# Tuning a minibinder against a B12-binding domain-containing protein

The target is a B12-binding domain-containing protein from Streptomycetaceae.

Target sequence: MRPIQSRAKRILLSTVSSDSHTWNLVFLQLLLEERGYEVVNLGPCVPDAELVEQVRVQRPDAVVISSVNGHGHIDGRRLIRTLRADGDPALAAVPVMIGGKLGIQGAAQSHLADELVAEGFDAVFTDGADPAEFGTALQRMTGQRPRIAGVAA

Starting binder: HSLSRREKRRELARLHREAHQELVELIANTRRRLARSGISEEERRRLYREARKAVFRIKKDYEKKVEEVRAQ

All structures and binding outcomes here come from computation, not measurement.

## The hydrophobic patch and the second helix

Do the binder mutations I27V and K59M help or hurt?

Prediction: Neither, so the starting design remains the reference against which mutations are compared. In the binder's first helix, Ile27 rests against the target's Val26, which the shorter valine only grazes. In the second helix, methionine lies against the target's Trp23 as Lys59 does, suggesting that the lysine's carbon chain matters more than its charge.

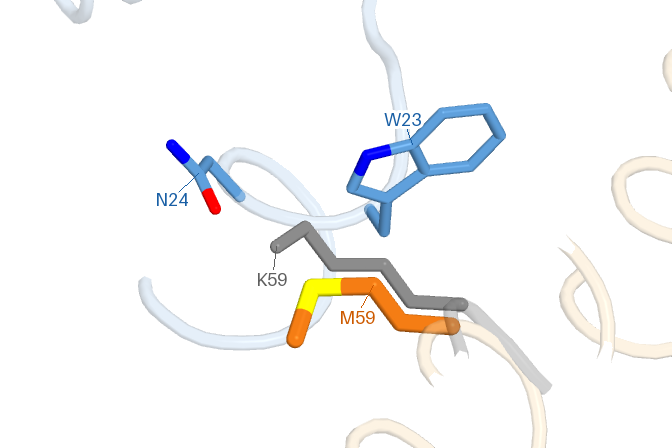
K59M beside the target's Trp23 and Asn24, with the old side chain gray, the new one orange and target residues blue. Here and below, any dashes link polar atoms that lie close in one sampled model; a bond that most other predictions lack is treated as absent in the text.

Is binding diminished in the R44H, Y48S variant?

Prediction: Yes, greatly. In the reference, the binder's Arg44 hydrogen-bonds to the backbone of the target's Glu33 and Glu34, while Tyr48 covers those residues and Leu30. The variant cannot be placed reliably on the target. Histidine lacks arginine's reach and serine lacks tyrosine's broad ring, so either could be responsible.

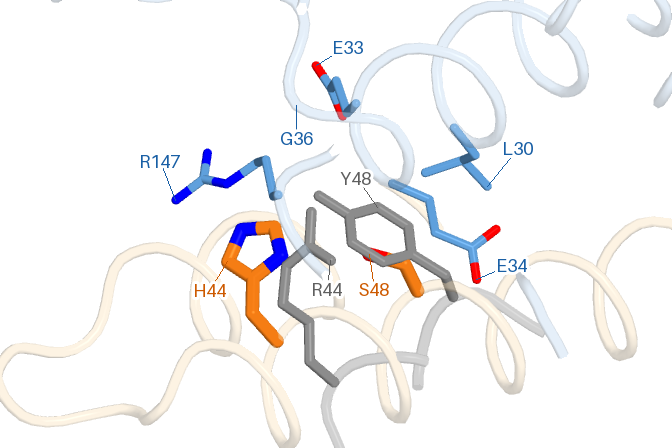
R44H and Y48S with the target's Leu30, Glu33, Glu34 and Arg147.

Is binding lower or higher after Y48N and R52F?

Prediction: Much lower, with no dependable model of the complex. The binder's Arg52 normally lays its chain across the target's Phe27, Leu30 and Leu31 and ends in a salt bridge with Glu34. A rigid phenylalanine may fit that space poorly, and asparagine gives up the Tyr48 ring one helical turn away.

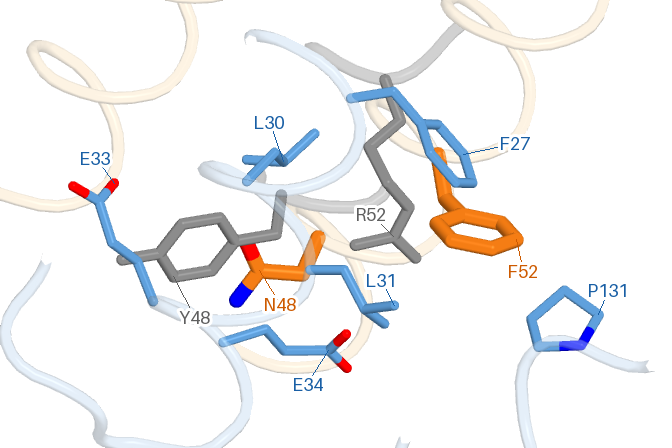
R52F and Y48N with the target's Phe27, Leu30, Leu31, Glu33 and Glu34.

Would the A51Q, V55A, K59I variant be preferred over the reference?

Prediction: No, the reference binds far better, and the variant's position is uncertain. The binder's Ala51 sits against the target's Leu30, where glutamine may be too bulky. Val55 and Lys59 both meet the target's Trp23, and shortening one while branching the other could spoil that fit.

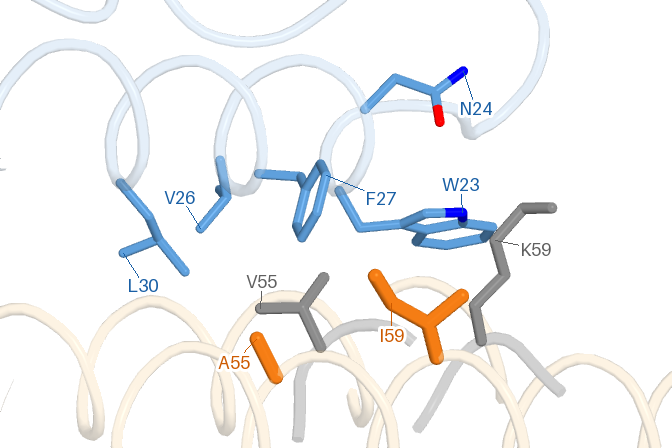
K59I and V55A with the target's Trp23, Val26, Phe27 and Leu30.

Is the R52H, K59Y variant worth synthesizing for tighter binding?

Prediction: No, it probably binds far worse, and no convincing complex emerges. Both mutations put rings in place of long, flexible side chains, one over the target's Phe27, Leu30 and Leu31 and the other against Trp23. These surfaces may suit chains that can bend to fit. The starting design is still the reference.

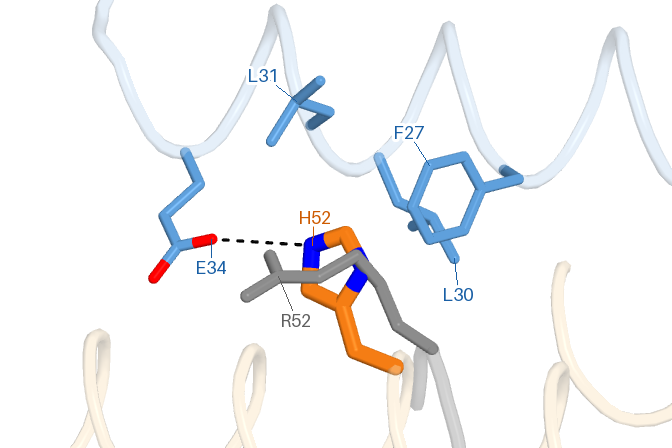
R52H with the target's Phe27, Leu30, Leu31 and Glu34.

## Around the target's Glu33, Glu34 and Phe27

Do R31H and F56L improve or worsen binding?

Prediction: They improve it greatly, and this variant becomes the reference. In the binder's first helix, Arg31 only skims the target's Gln29 and Glu33, whereas histidine settles against Glu33 and hydrogen-bonds to it. In the second, Phe56 has no lasting contact, but leucine meets the target's Phe27. The binder's Tyr48 also gains a hydrogen bond to Glu33. Better polar pairing and better hydrophobic fit may both contribute.

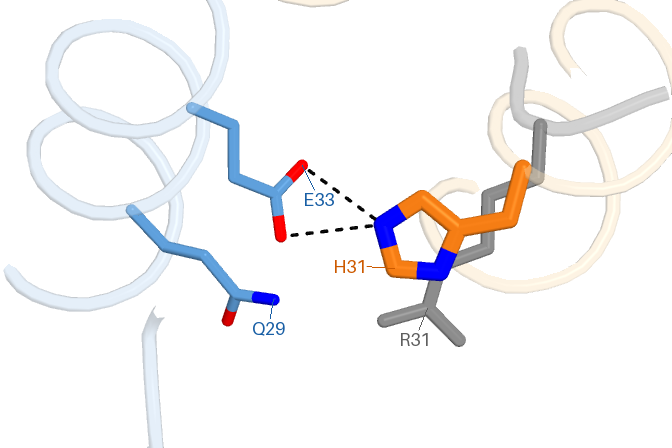
R31H with the target's Gln29 and Glu33.

Do H16S, R44L and R52M help or hurt?

Prediction: They hurt. Leucine at binder position 44 loses the backbone hydrogen bonds and all steady contact, and Ser16 loses histidine's faint touch on the target's Ser20 and Thr22. Met52 still covers the target's Phe27, Leu30 and Leu31 but cannot form a salt bridge to Glu34. The binder's Arg49 forms one instead, which makes the loss of Arg44 the likelier cause.

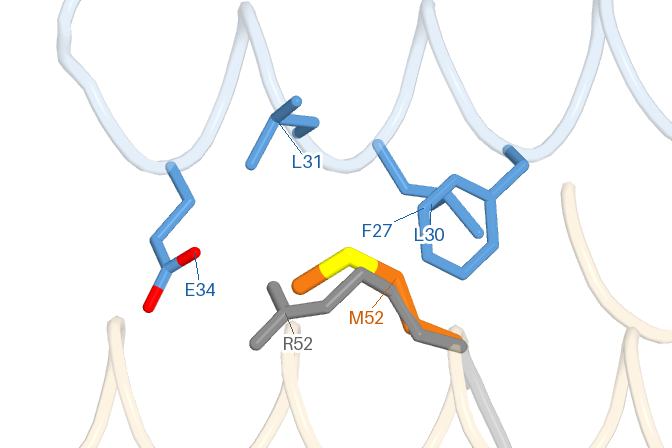
R52M with the target's Phe27, Leu30, Leu31 and Glu34.

Is binding diminished in the L23I, R45H variant?

Prediction: No, it is about the same, and the reference stays. Like Leu23 in the binder's first helix, isoleucine contacts the target's Trp23 and Val26, though it lets go of Thr22. His45 turns arginine's glancing contact with the target's Glu34 into a hydrogen bond. An added hydrogen bond need not bring a net gain.

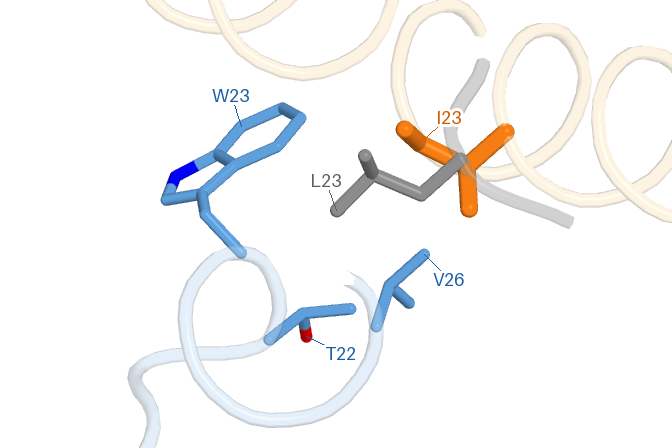
L23I with the target's Thr22, Trp23 and Val26.

Is binding lower or higher after H16M, V55G and L56F?

Prediction: Lower. The binder's Val55 and Leu56 both lie against the target's Phe27, and Val55 also meets Trp23; their replacements only brush Phe27. Arg52 slips off the target's Phe27 and Leu31, and Met16 finds no steady partner. Although the binder's Ala19 now reaches Trp23, thinner coverage of this hydrophobic patch plausibly explains the decline.

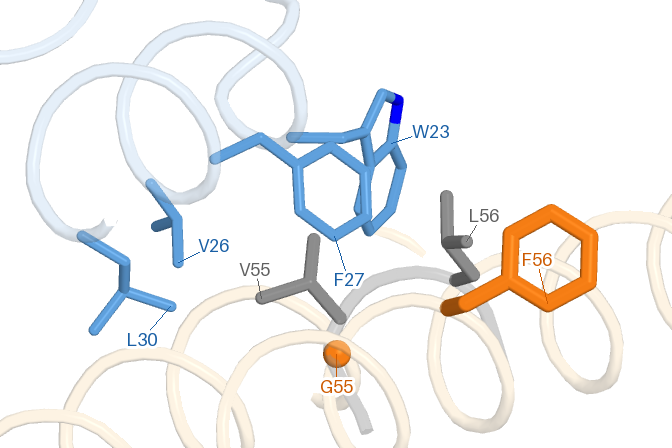
V55G and L56F with the target's Trp23, Val26, Phe27 and Leu30.

Would the R44M, R52H variant be preferred over the reference?

Prediction: No, the reference binds far better. Met44 loses arginine's hold on the target backbone, and His52 keeps the hydrophobic contacts but not the Glu34 salt bridge. The binder's Glu41 also separates from the target's Arg147, Tyr48 loses its hydrogen bond to Glu33, and Leu56 leaves Phe27. The two arginines together may brace much of the second helix against the target.

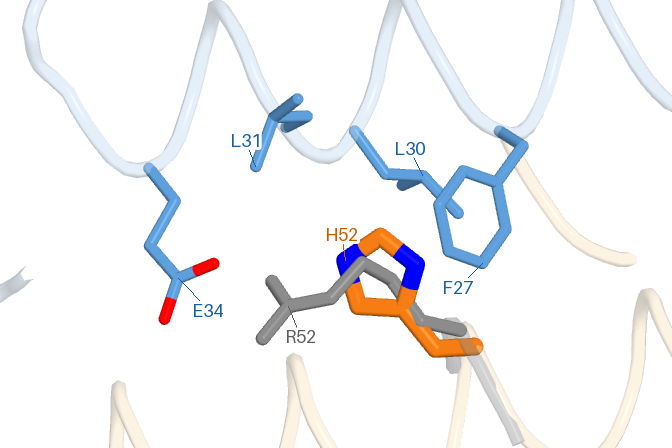
R52H with the target's Phe27, Leu30, Leu31 and Glu34.

## The rim of the interface and the Arg52 site

Is the E41W, Y62D variant worth synthesizing for tighter binding?

Prediction: Probably not; binding looks unchanged. Near opposite ends of the binder's second helix, Trp41 gives up the salt bridge with the target's Arg147 and Asp62 gives up contact with Trp23. The binder's Ile27 gains contact with the target's Gln29, and Arg44 no longer sits near the like-charged Arg147. The lost contacts seem minor or easily offset.

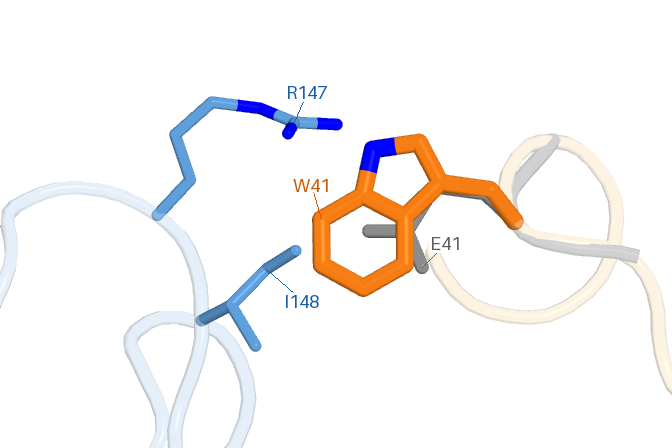
E41W with the target's Arg147 and Ile148.

Do H20L, E41S and R52W improve or worsen binding?

Prediction: They worsen it sharply, leaving no trustworthy placement. The binder's His20 only grazes the target's Thr22 and Pro44, and the previous step suggests that Glu41 is expendable. Suspicion therefore falls on a bulky tryptophan over the target's Phe27, Leu30 and Leu31, though Leu20 cannot be cleared.

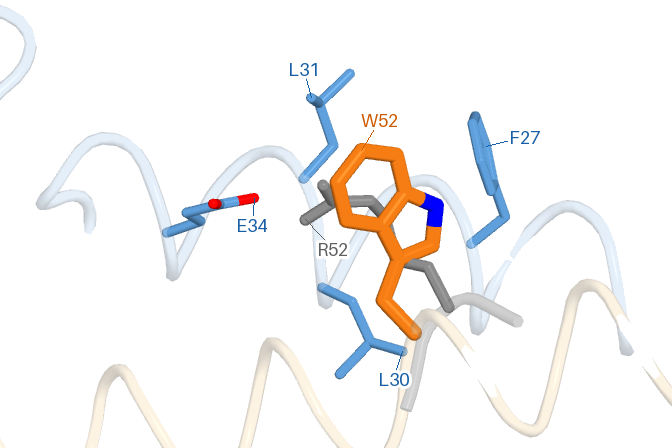
R52W with the target's Phe27, Leu30, Leu31 and Glu34.

Do H16Q and R52M help or hurt?

Prediction: Neither, so the R31H, F56L design remains the reference. The binder's Gln16 keeps a faint contact with the target's Ser20. Met52 preserves the contacts with Phe27, Leu30 and Leu31 without the Glu34 salt bridge. A flexible chain thus seems more important here than charge, which further implicates R44L in the earlier decline with R52M.

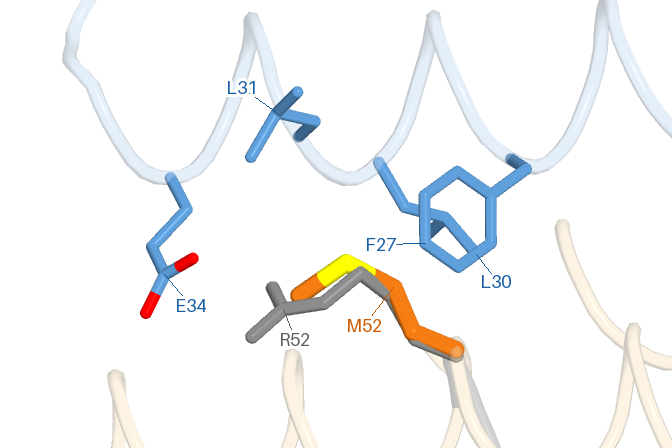
R52M with the target's Phe27, Leu30, Leu31 and Glu34.

## The first helix and its neighbors

Is binding diminished in the H20D, A51G variant?

Prediction: No, it is enhanced, and this variant becomes the reference. The binder's Asp20 hydrogen-bonds to Thr22, in a target loop that histidine scarcely reaches. Gly51 has less contact with the target's Leu30 than alanine does. Meanwhile, the binder's Ile27 gains the target's Gln29, and Tyr62 leaves Trp23. A carboxylate suits a threonine hydroxyl, but the extra room left by glycine could also help.

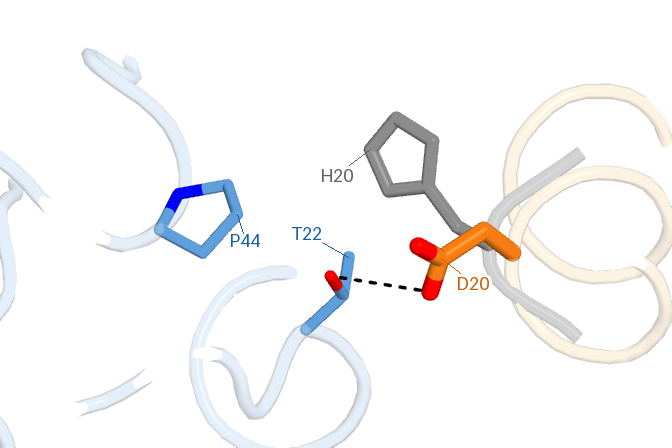
H20D with the target's Thr22 and Pro44.

Is binding lower or higher after I27L and R45H?

Prediction: Neither; it is essentially the same. The binder's Leu27 meets the target's Val26, Gln29 and Leu30 just as isoleucine does, although Leu23 loses Val26. In this reference, Arg45 hydrogen-bonds to the backbone of the target's Gly150; histidine instead bonds to Glu34 and leans on Ile148. The exchange appears to be even.

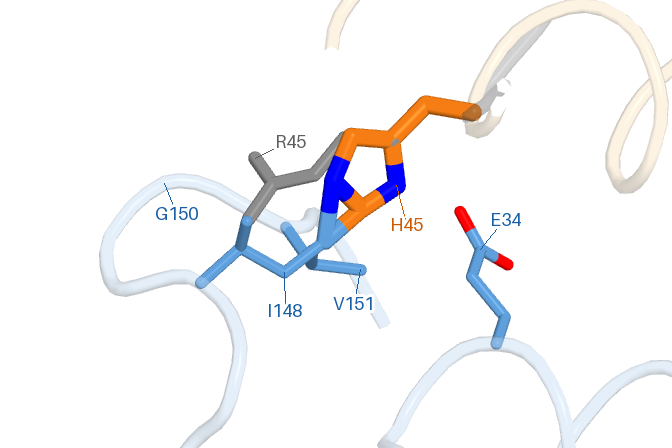
R45H with the target's Glu34, Ile148 and Gly150.

Would the L23I, L47I variant be preferred over the reference?

Prediction: No, neither binds better, so the reference stays. The binder's Ile23 again keeps the target's Trp23 and Val26 while losing Thr22, and position 47 makes no steady contact with either side chain. The binder's Tyr62 regains Trp23 as Val55 loses Val26. These conservative swaps seem only to redistribute contacts.

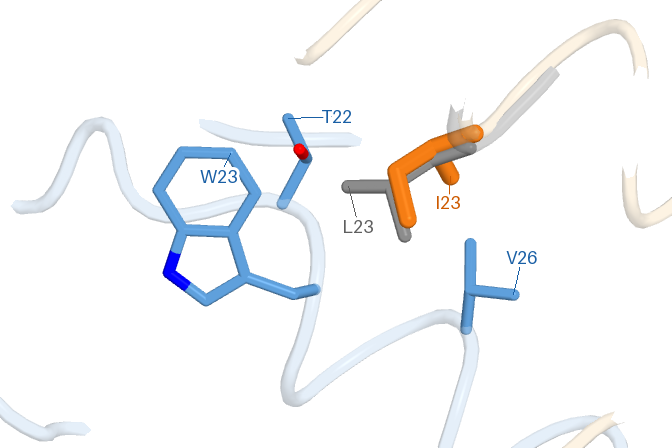
L23I with the target's Thr22, Trp23 and Val26.

Is the H31F, R44N, L56F variant worth synthesizing for tighter binding?

Prediction: No, it probably binds far worse, and it docks differently. The binder's Phe31 cannot hydrogen-bond to Glu33 and lands among the target's Leu28, Gly99, Phe125 and Phe134. Asn44 moves to the target's Trp23 and Asn24, while Phe56 has no lasting partner. These new contacts probably reflect a binder that has lost its anchors at Glu33, Glu34 and Phe27.

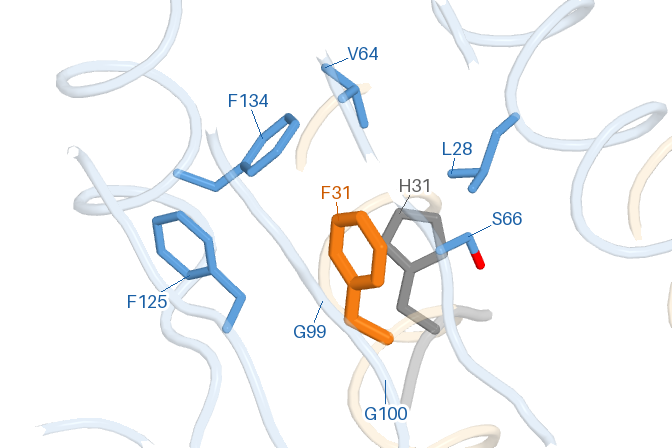
H31F, with the old binder laid onto the new pose, near the target's Leu28, Gly99, Phe125 and Phe134.

Do A19E, L23I and Y62H improve or worsen binding?

Prediction: They improve it, and this variant becomes the reference. The binder's Glu19 just brushes the target's Trp23, and Ile23 keeps Trp23 and Val26 but loses Thr22. Position 62 lacks steady contact before and after, and Val55 loses the target's Val26. These contacts do not explain the gain. Earlier variants with L23I are neutral, which hints at the other mutations or the combination.

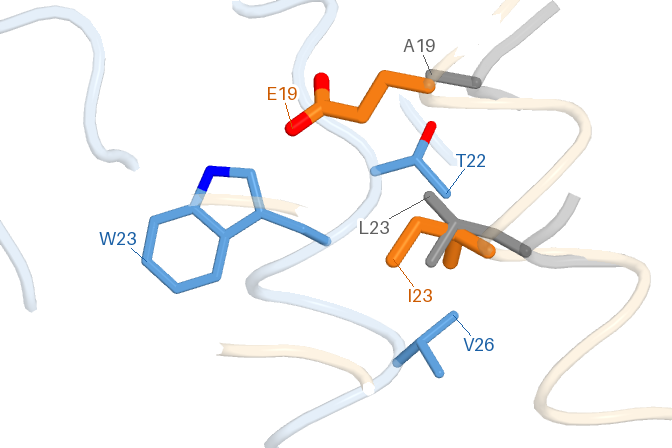
L23I and A19E with the target's Thr22, Trp23 and Val26.

## The resulting interface

The best design carries A19E, H20D, L23I, R31H, A51G, F56L and Y62H. It is predicted to bind far better than the starting design, and its interface is modelled with confidence.

Final binder: HSLSRREKRRELARLHREEDQEIVELIANTHRRLARSGISEEERRRLYREGRKAVLRIKKDHEKKVEEVRAQ

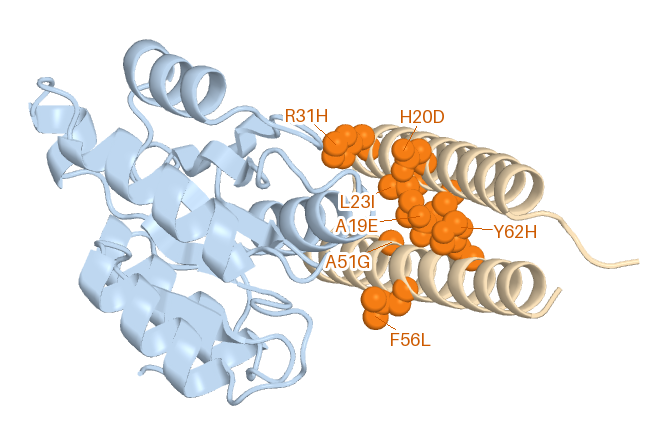
The whole final complex, with the target pale blue, the binder pale orange and side chains that differ from the start as orange spheres.

Against the target's hydrophobic patch of Trp23, Val26, Phe27, Leu30 and Leu31, the predictions favor aliphatic side chains: isoleucine or leucine at binder positions 23 and 27, valine at 55 and leucine at 56. Positions 52 and 59 suit long, flexible chains, with methionine tolerated in place of Arg52 or Lys59. Position 51 appears to need a small residue.

Around that patch, the predictions favor well-placed hydrogen bonds: binder Asp20 to the target's Thr22, His31 and Tyr48 to Glu33, and Arg44 to the backbone of Glu33 and Glu34. The salt bridges from binder positions 41 and 52 look less essential, and positions 45 and 62 accept some variety.

The predictions argue against replacing the binder's Arg44 or Tyr48, putting a ring at 52, shrinking Val55 or restoring Phe56. Every variant with one of those changes is predicted to bind worse, although each carries other mutations too, so the blame on any single position remains an inference.